Our target is a DUF1488 domain-containing protein from Rhizobiaceae.

Here is its sequence: MTLSFPNAARSYDETHMRVRFTGYDGMFEIKCFLSVDVFSGELSPRNATEKAYLAAFDDMRAQILETARRVYKSRPQATILLDRSHFH

And here is the minibinder we start from: SLEAELLRLMSTPKFRELMEEAKRARGPEMVESFYAQVANGFSDDLTPEERRAVVRQQVEYLREHL

Nothing here has been measured; every structure and every effect on binding is a prediction.

We begin with V31E, and predicted affinity decreases relative to the starting design, our first baseline. The binder's V31, in helix 3, only grazes the target's F28. The variant cannot be placed reliably on the target, so we can only infer that a charge is unwelcome beside that ring. We keep valine.

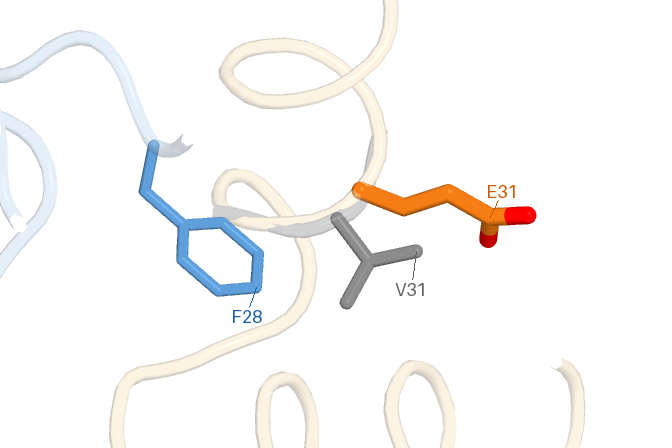
V31E beside the target's F28, with the old side chain in gray, the new one in orange and target residues in blue. Only one of the repeated predictions is pictured each time, with dashes for its possible hydrogen bonds; only those that persist from model to model count as bonds in the text.

Variant E50Y/Q57I is predicted to bind about as well as the baseline. In helix 4, tyrosine keeps E50's contact with the target's N7 and adds packing and a hydrogen bond to T22. Isoleucine trades Q57's hydrogen bonds, to the target's S4 and G26 backbone, for packing against P6 and Y24. Gains and losses may cancel, and we adopt neither mutation.

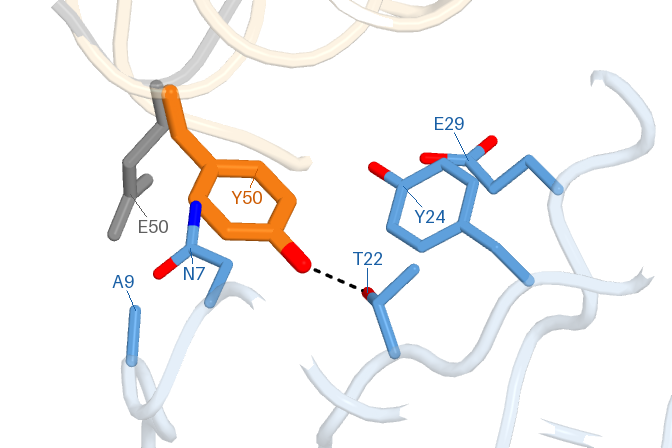
E50Y, with the old binder laid onto the new pose, near the target's N7, T22 and Y24.

For R26H/L62F, the predicted outcome is a large loss of affinity. The binder's R26, in helix 2, lies against the target's M1 and F28 and forms a salt bridge with D25, while L62, in helix 4, touches the target's M27. No convincing complex emerges. Histidine may fall short of D25, or phenylalanine may crowd M27. The baseline stands.

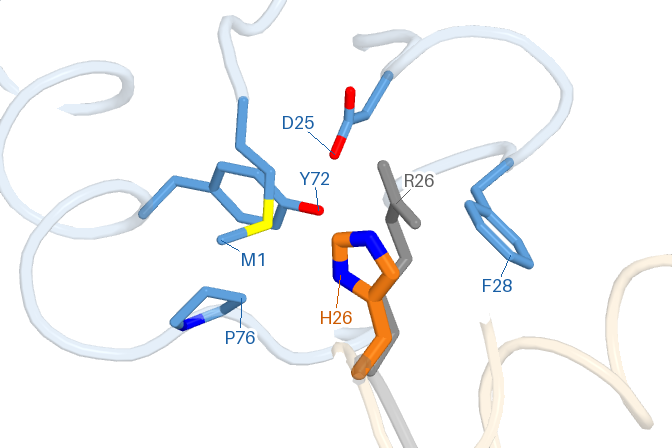
R26H among the target's M1, D25 and F28.

F34V/V54W, by prediction, strongly disfavors complex formation. The binder's F34, in helix 3, covers the target's M27 and F28, and V54, in helix 4, meets the target's Y24. The variant's placement is uncertain. Shrinking one side chain could leave a hollow and enlarging the other could cause a clash, but we cannot separate the two. We drop both.

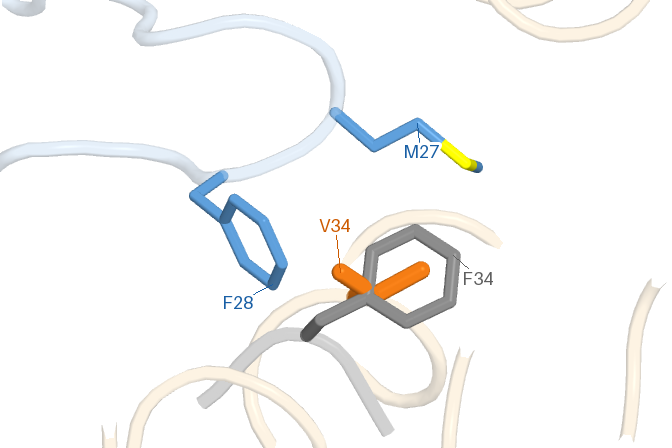
F34V next to the target's M27 and F28.

Against the baseline, S43D/V54F is predicted to give a poorer binder. S43, in the binder's loop, hydrogen-bonds to the target's E29, so aspartate might bring like charges together. Phenylalanine, meanwhile, might be too large for valine's place against the target's Y24. Without a dependable pose, either could be responsible, and we keep neither.

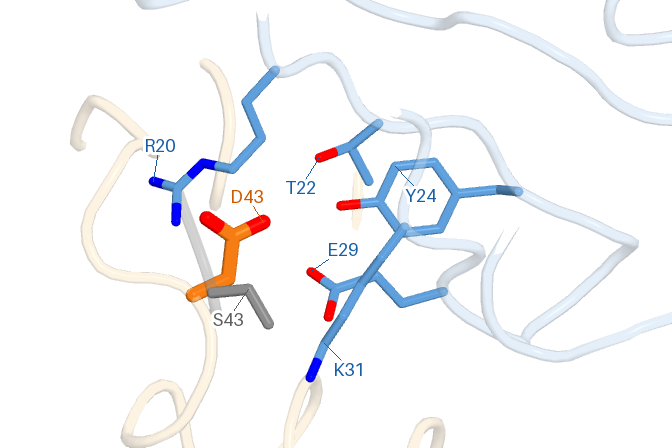
S43D, with the variant laid onto the earlier design's pose, near the target's E29 and K31.

With R26K/S33L, predicted affinity stays about level. Lysine preserves the salt bridge to the target's D25 but gives up arginine's packing against M1 and F28. In helix 3, S33 only brushes the target's A78, whereas leucine rests against K31. Perhaps the positive charge is what matters at position 26, or perhaps leucine makes up for lost packing. The baseline is unchanged.

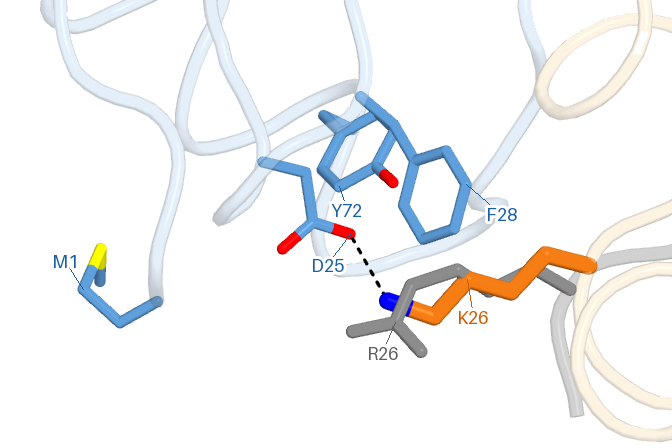
R26K with the target's M1, D25 and F28.

Variant M30F/V54F behaves as a weaker binder in the prediction. The binder's M30, in helix 3, nestles among the target's F28, I30, Y72 and Q77, where a rigid ring may fit less well than flexible methionine. But phenylalanine again replaces the valine facing the target's Y24, and we have no trustworthy structure to apportion blame. We set both aside.

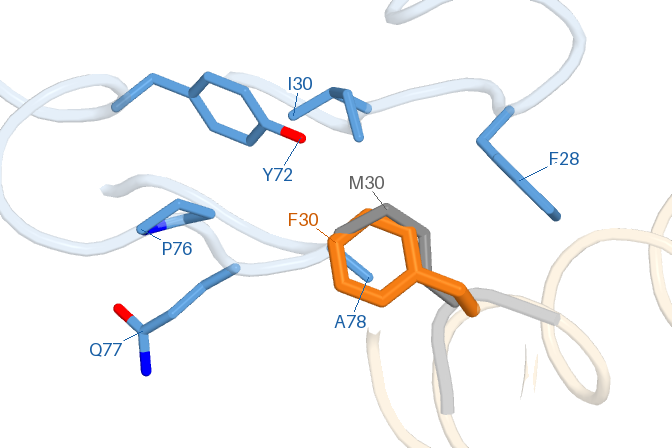
M30F among the target's F28, I30, Y72 and Q77.

Take L62Y alone, and the prediction is a large loss of affinity. Leucine lies against the target's M27; with tyrosine, no clear binding arrangement appears. Both variants with a ring at position 62 fare badly, which suggests that this spot suits a smaller, aliphatic side chain. Leucine stays.

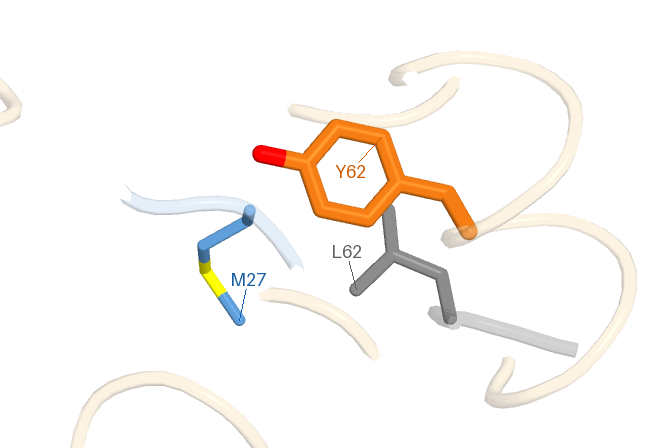
L62Y beside the target's M27.

F15I/Y61F is expected to favor complex formation. In helix 4, phenylalanine keeps tyrosine's contacts with the target's G26 and M27 and also reaches F28, although the binder's F34 loses touch with that residue. In helix 2, isoleucine gives up F15's contact with the target's M27. Removing the hydroxyl may suit this nonpolar patch, but neither mutation is tested alone. Both enter the new baseline.

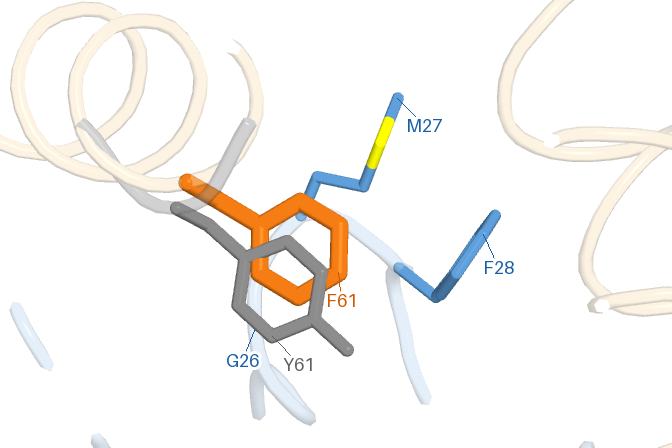
Y61F with the target's G26, M27 and F28.

Against this baseline, Q58R/F61I is predicted to give a far poorer binder. Q58, in helix 4, touches the target's M27 and hydrogen-bonds to its backbone, while the binder's F61 spans the target's G26 through F28. The variant has no reliable pose. Arginine may break that hydrogen bond, and isoleucine may cover the loop less well than a ring. We take neither.

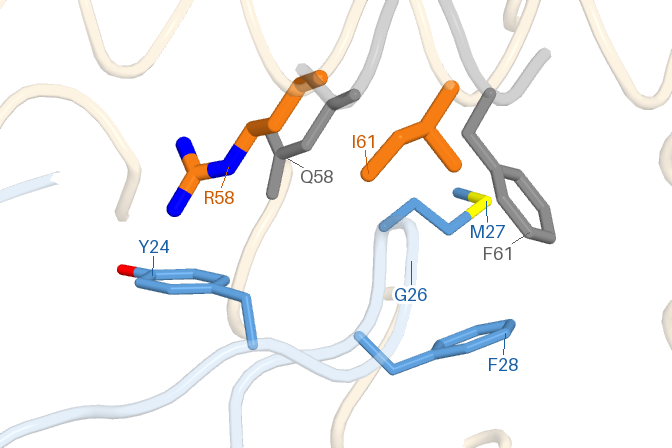
Q58R/F61I, with the variant laid onto the earlier design's pose, near the target's Y24, G26, M27 and F28.

Following V31Y/F61Y, computed affinity falls sharply. In the baseline, both binder positions contact the target's F28; the variant's contacts cannot be assigned with confidence. The starting design accommodates Y61, so suspicion falls mainly on the bulky tyrosine at position 31, though restoring the hydroxyl at 61 may also cost something. The baseline holds.

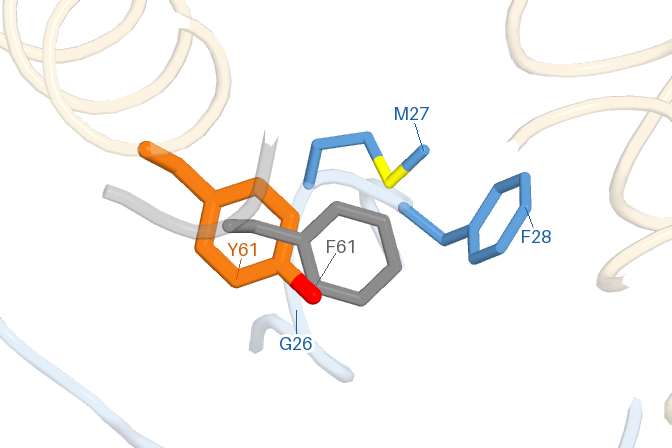
F61Y with the target's G26, M27 and F28.

Variant V31L/S33R is modelled as an improved binder. Leucine maintains valine's nonpolar contact with the target's F28. S33, which in this baseline hydrogen-bonds to the target's E29, gives way to a much longer side chain. Arginine lies along the target's K31 and A78 and hydrogen-bonds to T79 and the backbones of E29 and A78. The binder's S43 also gains a hydrogen bond to the target's K31. Arginine's reach is a plausible explanation, but the credit belongs to the pair, and we carry both forward.

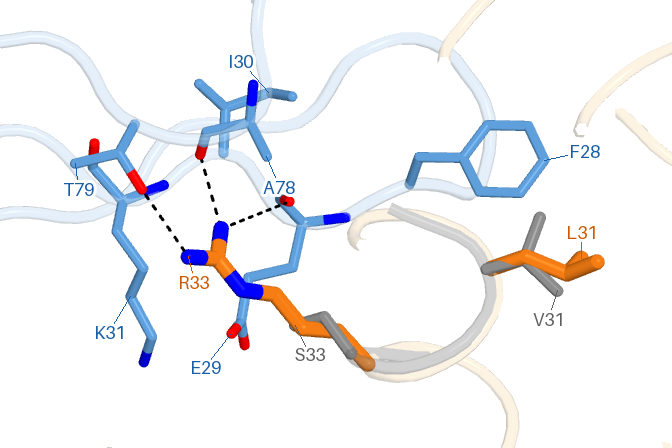
V31L/S33R with the target's F28, E29, K31, A78 and T79.

For S43D on its own, the predicted outcome is a gain of affinity. Serine's hydrogen bond to the target's K31 becomes a salt bridge, and the binder's neighboring D44 gains one with the target's R20. These attractions apparently outweigh having D43 near the target's E29 and R33 near its K31. This points toward V54F as the trouble in S43D/V54F, although the baseline has changed since then. D43 joins the baseline.

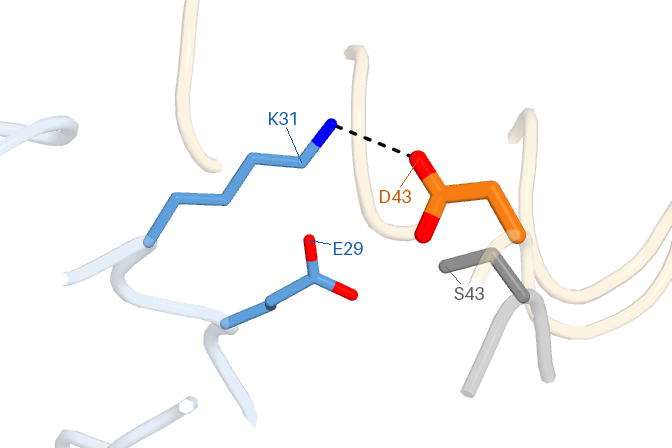
S43D with the target's E29 and K31.

R26P is expected to strongly disfavor complex formation. Proline cannot reproduce arginine's salt bridge to the target's D25, is unlikely to reach M1 and F28, and lacks the backbone hydrogen that helps hold a helix together. With no credible pose, we cannot tell lost contacts from a distorted helix 2. We retain arginine.

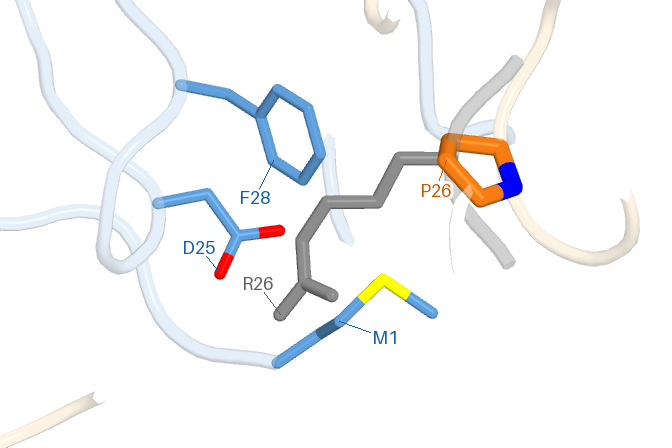
R26P with the target's M1, D25 and F28.

Against the baseline, Q58R alone is predicted to leave a much poorer binder. Arginine forms a salt bridge with the target's E29, but glutamine's packing and backbone hydrogen bond to M27 disappear. The binder's M30 also loses the target's Y72, and R33 loses its hydrogen bonds to the target's A78 and T79. A new charge pair seems a poor exchange for that fit, so glutamine stays.

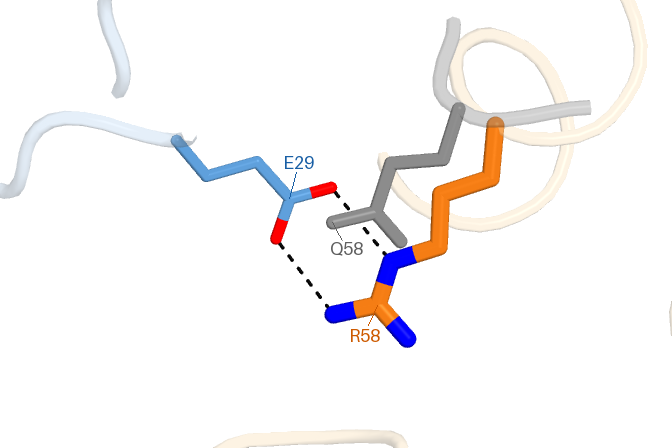
Q58R, with the old binder laid onto the new pose, beside the target's E29.

With R33K/E50I, predicted affinity decreases. Lysine merely skims the target's K31, without arginine's hydrogen bonds to A78 and T79. Isoleucine still touches the target's N7, but the backbone hydrogen bond there and the contact with A9 are gone. The binder's D44 also lets go of the target's R20 and T22. The lost polar contacts probably explain the decline, though either mutation could drive it, and we keep neither.

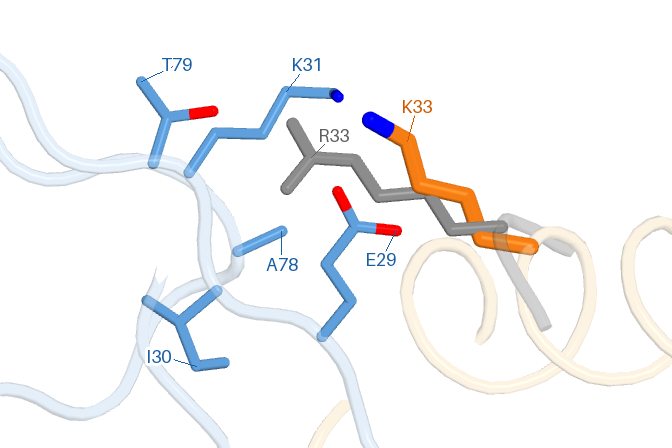
R33K with the target's K31, A78 and T79.

The best design therefore carries F15I/V31L/S33R/S43D/Y61F. It has a confidently modelled interface and is predicted to bind far better than the starting design.

Here is its sequence: SLEAELLRLMSTPKIRELMEEAKRARGPEMLERFYAQVANGFDDDLTPEERRAVVRQQVEFLREHL

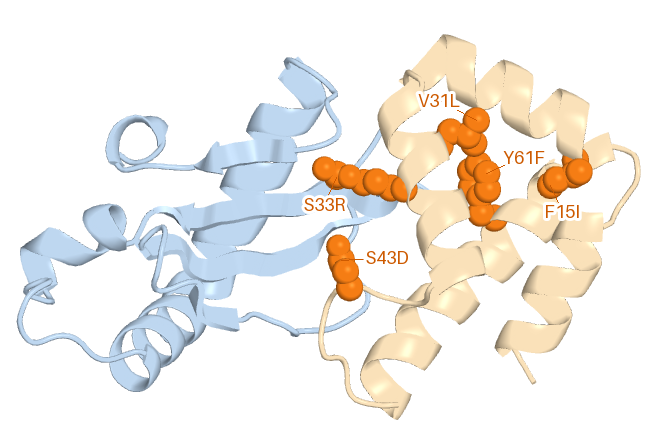
The whole final complex, with the target in pale blue, the binder in pale orange and the side chains that differ from the start as orange spheres.

So what does this target want? The predictions favor a closely fitted nonpolar surface around its M27 and F28. The binder's M19, F34, F61 and L62 meet the former, and A22, M30 and L31 meet the latter. Alongside them, glutamine at binder position 58 holds the target's M27 backbone.

Around that center, the predictions favor well-placed polar side chains: a long, positive one at binder position 26 for the target's D25, and aspartates at 43 and 44 for its K31 and R20. Arginine at 33, reaching the target's A78 and T79, and phenylalanine at 61 also look favorable, though each arrives with a partner mutation.

The clearest things to avoid in the binder are proline at 26, arginine at 58 and tyrosine at 62. Paired mutations also cast doubt on aromatic rings at 30, 31 and 54, a negative charge at 31, and smaller, branched side chains at 34 and 61. Overall, the predictions favor preserving the fit around the target's loop while adding polar contacts at its edges.